Side-chain changes in a minibinder against coactosin-like protein

The surface of coactosin-like protein covered by the binder was a helical stretch, where proline, leucine and alanine formed a small nonpolar patch beside a threonine and several lysines. A 90-residue minibinder lay across it with two helices. Nothing was measured experimentally, and all structures and binding effects were computational predictions.

Target sequence: MPATVMDKESMREAYQDVRDDSSDTIWATFGYQENNLVHLSSGAEFDGFREQFNDDGRIFGFLRVTAGDELSKRSKFILITWVGENVSPLKRAKTGTDKALVKQVIQSIATEIMTSDLADIDLDFIMGEVKKAGGANYGTGVRD

Starting binder: QRRFRRRRFRRRRRRRRRRRRRRRFRRAVAEIIEAMLDNIEAVAELLQHVRENGFSPEELQDVAYYILEVIHSNEQRIQRILLLFLLFLQ

The predicted pose of the binder on its target:
């Protein structure tokens, strides 16, 4: 398999749009066009984000969520590495190693999730993972 | 009295600068090591699958080329760690 090439310019623009708290955009996806890793889509609705993932796909998702109560809400950012169940073992391994390239652009994240199960692309589950990564900032300060 | 205080502030500033430089060095090395470990884990999982399920000769050729690419990538990462050490010692 040839080496993965990133379209860093388009990826950075999409990353920055999601990071901008004043933007309506809350997610962006990145994926493969042949051996090129590129920005695929962005959106303002969580349901649209879920629609990006399928059993044949290799998708990196970048998502903004709002954490905290009404008095101390903060934006948190998550990287999702999606490798569908039908993806070959070689492509699965390649996607795992390409994550290091994606992290050159997708930075300052609260946590990351690697999954093939759409049940994991769920706001309550994702918020649980964010809280686990935050630890002492919620409740007693005990971490699992 | 004033000259003594100025020497003390310069010494504190140098210590803070050295701590920040050391912390940045450690973080940079740790990030490279994590990437290398991710590569090793990906290869190990792939090879486990090959052992358990078998692959065609064409598929094995693709696996071999991927592993070679991973080896070259981790070799480059080792070279980056050595460069970071040289820069840190200056």
């Amino acid at each position: 398999m040839p080496a993965t090439v990133m379209d860093k310019e388009s990826m950075r623009e999409a990353y920055q749009d999601v990071r901008d708290d004043s933007s309506d955009t809350i997610w962006a996806t990145f994926g493969y066009q042949e051996n090129n890793l590129v920005h695929l889509s962005s959106g303002a609705e969580f349901d649209g984000f879920r629609e990006q993932f399928n059993d044949d796909g290799r998708i990196f998702g970048f998502l903004r969520v709002t954490a905290g109560d009404e008095l101390s809400k903060r934006s948190k950012f998550i990287l999702i590495t999606w490798v569908g169940e039908n993806v070959s073992p070689l492509k699965r391994a390649k996607t795992g190693t390409d994550k290091a390239l994606v992290k050159q652009v997708i930075q300052s994240i609260a946590t990351e999730i690697m999954t093939s199960d759409l049940a994991d692309i769920d706001l309550d589950f994702i918020m649980g993972e964010v809280k686990k990564a935050g630890g002492a900032n919620y409740g007693t300060g005990v971490r699992d | 009295q004033r000259r003594f205080r100025r020497r003390r502030f310069r010494r504190r500033r140098r210590r803070r600068r050295r701590r920040r430089r050391r912390r940045r060095f450690r973080r940079a090395v740790a990030e490279i090591i994590e990437a290398m470990l991710d590569n090793i884990e990906a290869v190990a999982e792939l090879l486990q699958h090959v052992r358990e399920n078998g692959f065609s000769p064409e598929e094995l050729q693709d696996v071999a080329y991927y592993i070679l690419e991973v080896i070259h990538s981790n070799e480059q990462r080792i070279q980056r760690i050595l460069l970071l050490f040289l820069l840190f010692l200056q």

On the binder's first helix, N39 met target T97, A42 met target A93, and L46 rested on target P89, L90 and A93. Binder H49 and the loop residue F55 also lay against target P89, while Y66 reached across from the second helix. Each candidate was made by changing the baseline, the best binder up to that point, and was compared with it.

The first candidate, A35L/D38S/V63I, changed residues that only grazed target A100, K99 and L90, respectively. Relative to the baseline, it was predicted to strongly disfavor complex formation. No reliable bound arrangement emerged, so the loss could not be traced to any one change.

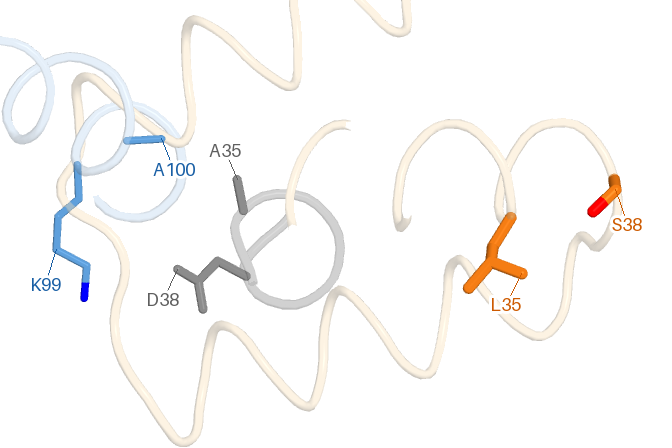
A35L and D38S laid onto the baseline pose near target K99 and A100, with old side chains gray, new ones orange and target residues blue. Each close-up shows one of several predicted models, with close polar atoms joined by dashes; the text goes by what most predictions agree on, which may be fewer bonds.

In N39L/D62V/E69W, the asparagine had rested on target T97, the aspartate had brushed target L90, and the glutamate had skimmed target M1, A3 and K94. The computed binding outlook was strongly negative. The binder could not be placed with confidence, perhaps because these partly polar surroundings suited the nonpolar replacements poorly.

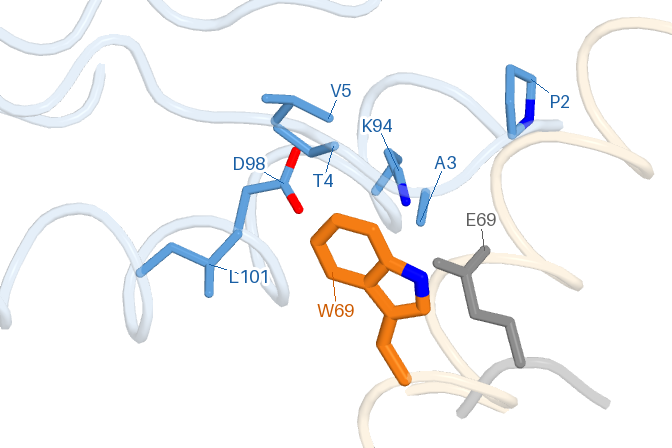
E69W laid onto the baseline pose, with target residues including A3, K94 and D98.

Y66F removed the hydroxyl from a tyrosine that lay against target L90, A93, K94 and T97 and hydrogen-bonded to T97 and the backbone of A93. The target was predicted to be bound better than by the baseline, and the change was carried forward. The ring kept its packing without the hydrogen bonds, while binder E34 gained a salt bridge to target K103 and approached the like-charged target E112. Burying a hydroxyl means stripping it of water, a cost that its hydrogen bonds may not have repaid here.

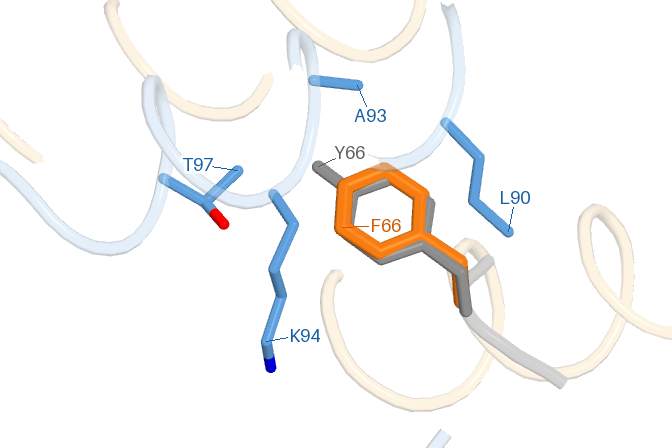
Y66F with target L90, A93, K94 and T97.

L46M/F66T/E69Q replaced that ring, the leucine on target P89, L90 and A93, and a glutamate now salt-bridged to target K94. The outcome was a large loss of predicted binding. No dependable complex was obtained. Threonine probably could not cover the ring's footprint, and glutamine lacks the charge for a salt bridge, but the effects were not separated.

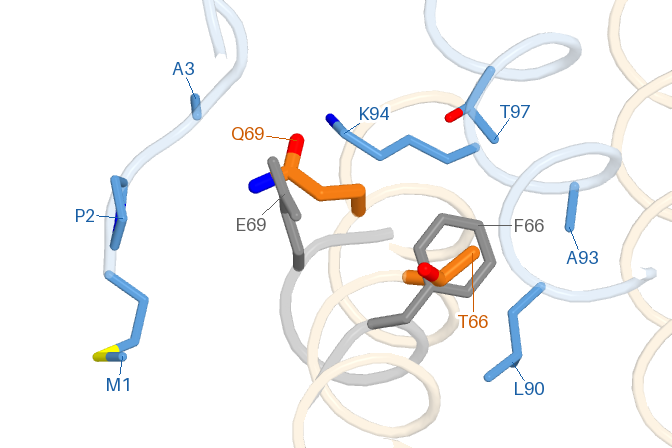
F66T and E69Q with target residues including A3, L90, K94 and T97.

L46I alone exchanged the leucine on target P89, L90 and A93 for its isomer. The computed verdict was that it destabilized binding. Isoleucine retained only P89, and the binder also lost the E34 salt bridge and the packing of F55 on target P89. Since both isomers are hydrophobic, shape probably mattered: isoleucine branches next to the backbone, and leucine one carbon further out.

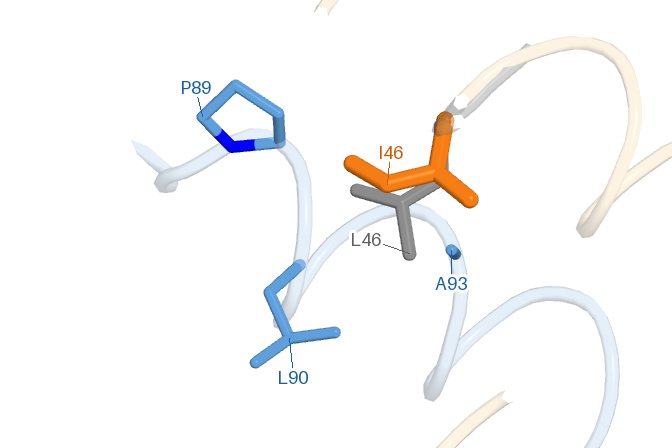
L46I with target P89, L90 and A93.

D62Y/V70A altered an aspartate that now sat against target L90 and a valine at the edge of target T97. Following these changes, predicted binding was reduced. Tyrosine still met L90, whereas alanine made no lasting contact. The larger ring found no new partner, and the smaller residue at 70 may have given the interface less support.

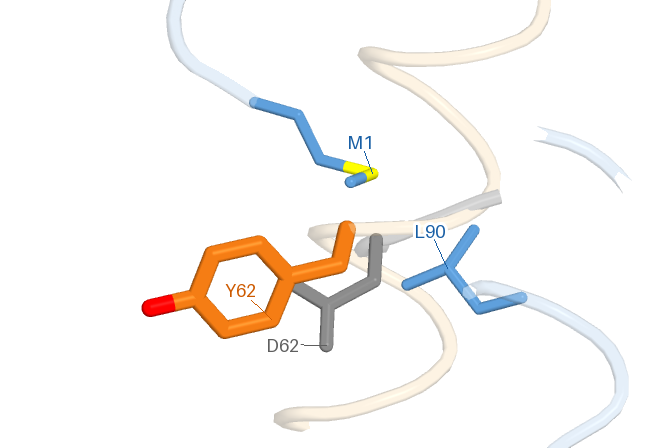
D62Y with target M1 and L90.

A35R/L46I changed an alanine lightly touching target A100, together with the leucine on the nonpolar patch. Relative to the baseline, the pair seemed in the model to disfavor complex formation severely. The binder found no convincing position. Because L46I alone had cost less on this baseline, arginine probably added harm, perhaps through its bulk or its positive charge near the target's lysines.

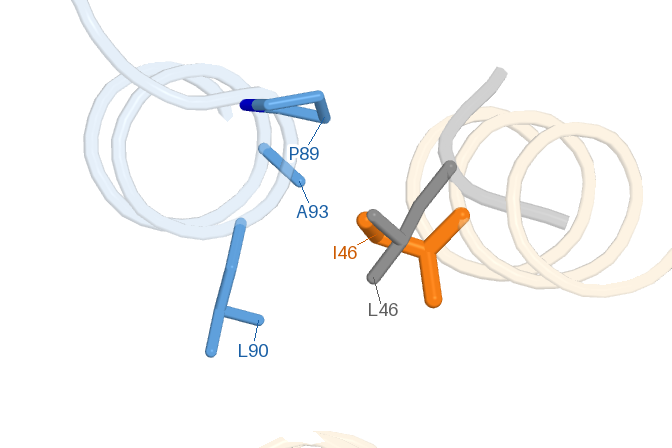
The L46I change of A35R/L46I, with target P89, L90 and A93.

L46M/H49T replaced the same leucine and the histidine that shared target P89 with it. The predicted outlook for binding was very poor. The bound arrangement was uncertain, although a flexible methionine and a shorter threonine might have enclosed the proline less well.

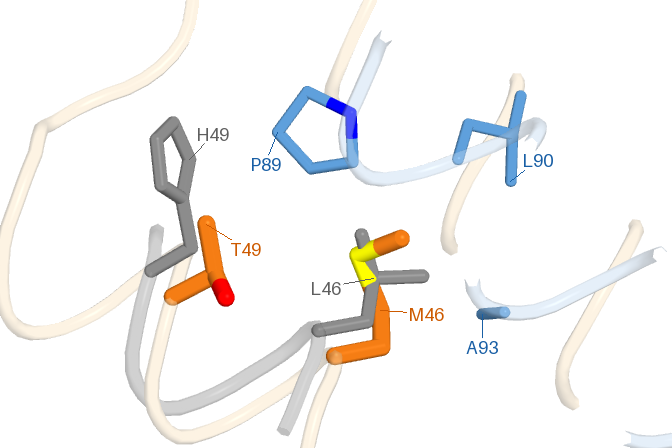
L46M and H49T with target P89, L90 and A93.

In D38N/A42S/Q61R, the aspartate had formed a salt bridge with target K99, the alanine had rested on target A93, and the glutamine had made no regular contact. The target was expected to be bound better, and all three changes entered the baseline. N38 hydrogen-bonded to the backbone of target G96, S42 stayed on A93, and binder D62 eased away from target L90. Glycine leaves its backbone accessible, which may have suited the amide, but no change could be credited individually.

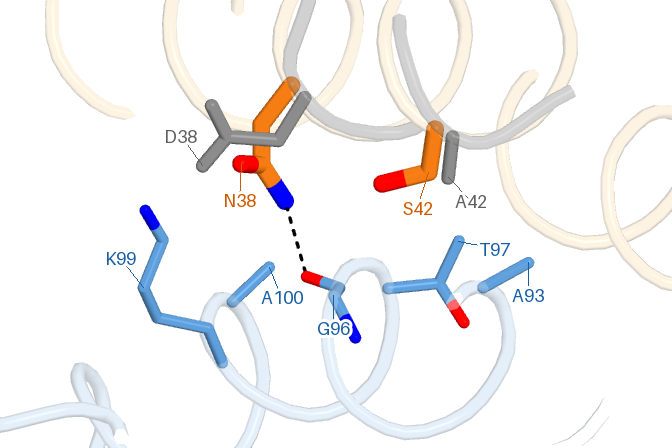
D38N and A42S with target residues including A93, G96 and K99.

L46M/R77K changed the leucine on the nonpolar patch and an arginine that grazed target A100 and L101. The outcome was a large loss of modelled binding. Methionine still reached target P89, L90 and A93, and lysine held no steady contact. These small differences did not explain so large a loss.

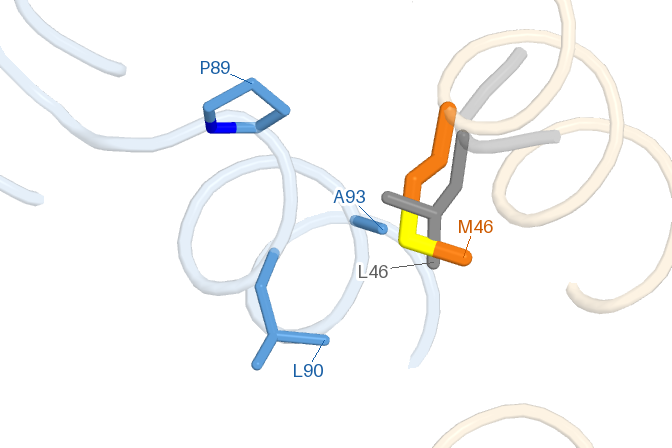
L46M with target P89, L90 and A93.

N39H/D62S/F66R replaced the asparagine on target T97, the aspartate brushing target L90, and the ring spanning target L90, A93, K94 and T97. The prediction classed it as strongly destabilizing for binding. No trustworthy placement was found. A charged arginine in the ring's largely nonpolar seat was a plausible cause, though it was not tested alone.

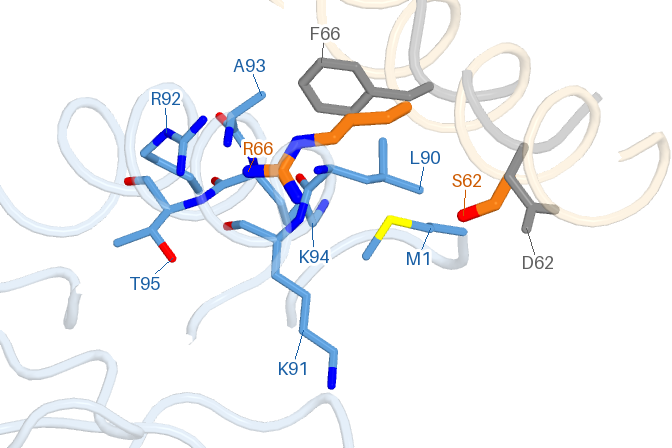
F66R and D62S laid onto the baseline pose, with target residues including L90, A93 and K94.

R27N/N38D/N39A changed an arginine without a steady partner, the asparagine bonded to target G96, and its neighbor on target T97. Afterwards, predicted binding was essentially unaltered, and the baseline was kept. D38 only skirted target K99 and K103, and A39 scarcely reached T97, but binder D62 settled back onto target L90. That packing may have offset the lost contacts.

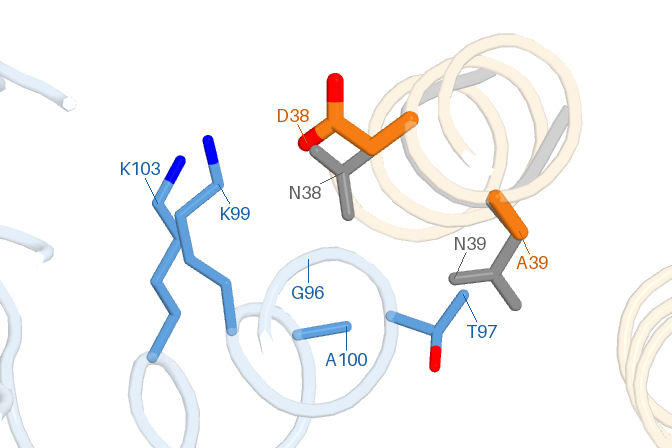
N38D and N39A with target residues including G96, T97, K99 and K103.

E34D shortened a glutamate that, in this baseline, lay near the like-charged target E112. In the model, it seemed to leave complex formation unaffected, and it was not retained. Aspartate made no persistent contact, suggesting that the position contributed little on balance.

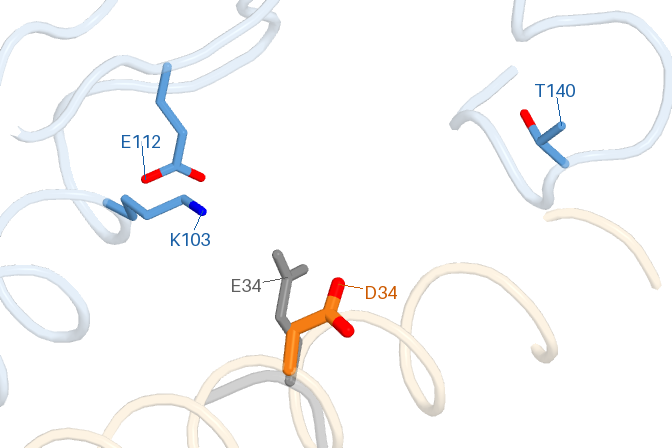
E34D with target K103, E112 and T140.

L46R/R77H replaced the leucine on target P89, L90 and A93 and the arginine bordering target A100 and L101. The computed binding outlook was strongly unfavorable. The complex could not be modelled reliably, most likely because the nonpolar patch offered nothing to compensate a buried charge.

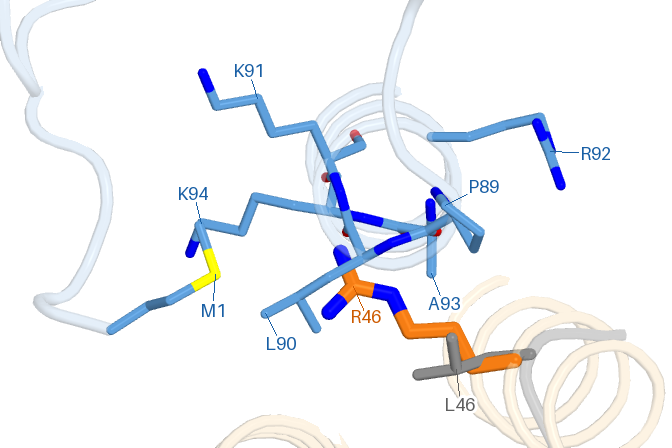
L46R laid onto the baseline pose, with target residues including P89, L90 and A93.

N39T/F55M changed the asparagine on target T97 and the loop phenylalanine on target P89. The target was predicted to be bound better, and this candidate became the baseline. T39 remained against T97, while M55 only brushed P89. Threonine's methyl group may have fitted T97 more snugly, but the contacts did not reveal which change helped.

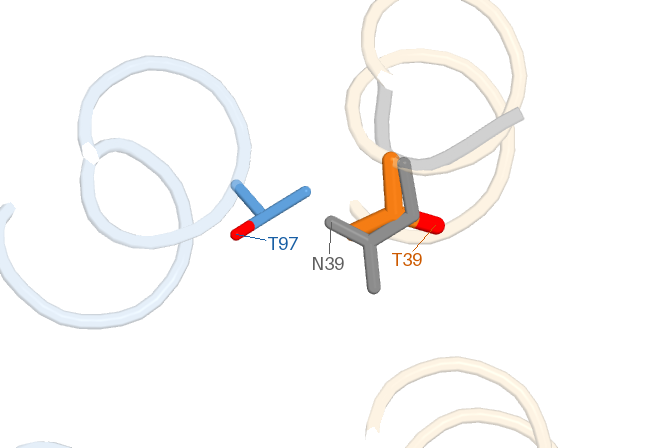
N39T with target T97.

E31L/L46I/R77L changed a glutamate with no regular contact, the leucine on the nonpolar patch, and an arginine grazing target A100. The outcome was a large loss of predicted binding. I46 kept target P89 and A93 but lost L90, neither new leucine engaged the target, and binder S42 gained a hydrogen bond to the A93 backbone. A poorer fit at 46 may have outweighed that bond.

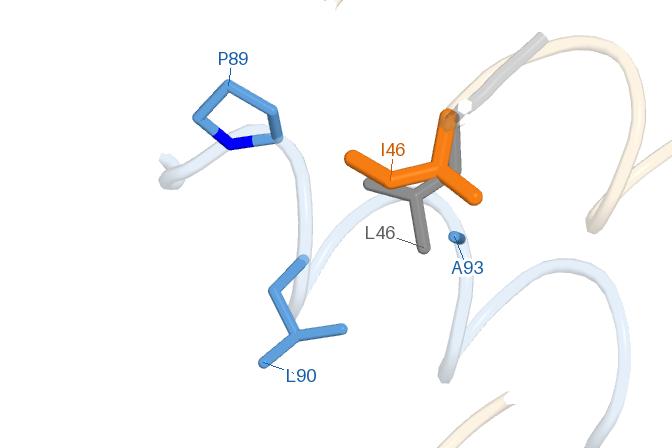
The L46I change of E31L/L46I/R77L, with target P89, L90 and A93.

L46I was then made alone on the current baseline, where leucine still covered target P89, L90 and A93. The computed verdict was a strong destabilization of binding. Isoleucine touched the same residues, so lost partners could not explain the result. The position appeared sensitive to exact shape, or perhaps to isoleucine's weaker preference for a helix.

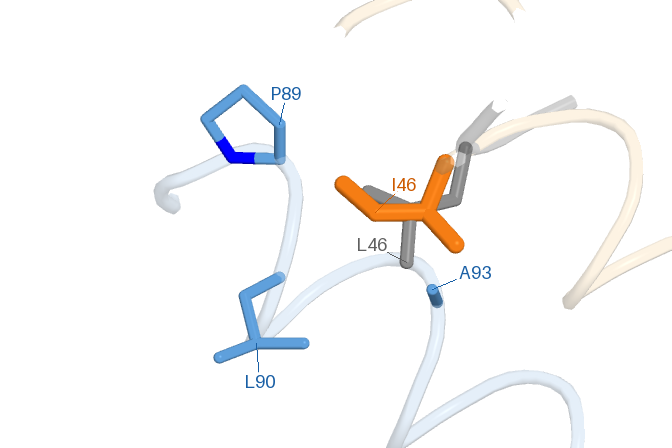
L46I in the baseline carrying N39T/F55M, with target P89, L90 and A93.

The best design overall was therefore the N39T/F55M candidate, which carried D38N/N39T/A42S/F55M/Q61R/Y66F relative to the start. It was predicted to bind far better than the starting binder, and its interface was modelled with confidence.

Final binder: QRRFRRRRFRRRRRRRRRRRRRRRFRRAVAEIIEAMLNTIESVAELLQHVRENGMSPEELRDVAYFILEVIHSNEQRIQRILLLFLLFLQ

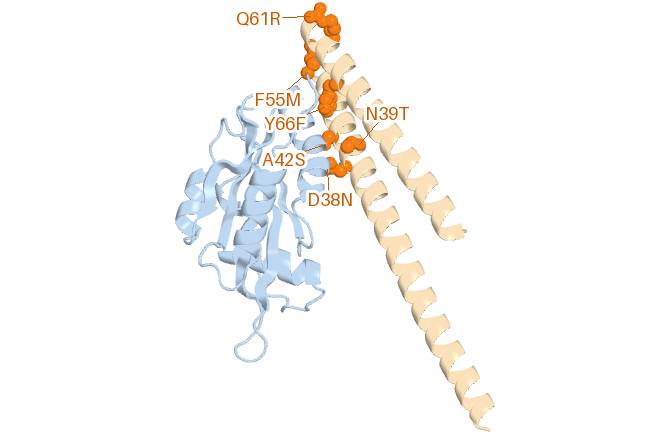
The final complex, with the target pale blue, the binder pale orange and side chains that differ from the start as orange spheres.

The predictions favored a binder built around two hydrophobic side chains: leucine at 46 on target P89, L90 and A93, and phenylalanine at 66 across target L90, A93, K94 and T97. Phenylalanine outperformed tyrosine despite giving up hydrogen bonds. Around them, the best design placed histidine at 49 on target P89, serine at 42 on target A93 and G96, threonine at 39 on target T97, and asparagine at 38 against the G96 backbone. Compact, neutral side chains appeared to suit 38, 39 and 42, although they arrived in combinations, and 34, 38 and 39 tolerated some alternatives.

The predictions argued most consistently against replacing binder L46. Isoleucine was unfavorable even alone, and every candidate with methionine or arginine there fared far worse. Combinations that put threonine or arginine at 66, or a bulky residue at 35, were also strongly disfavored.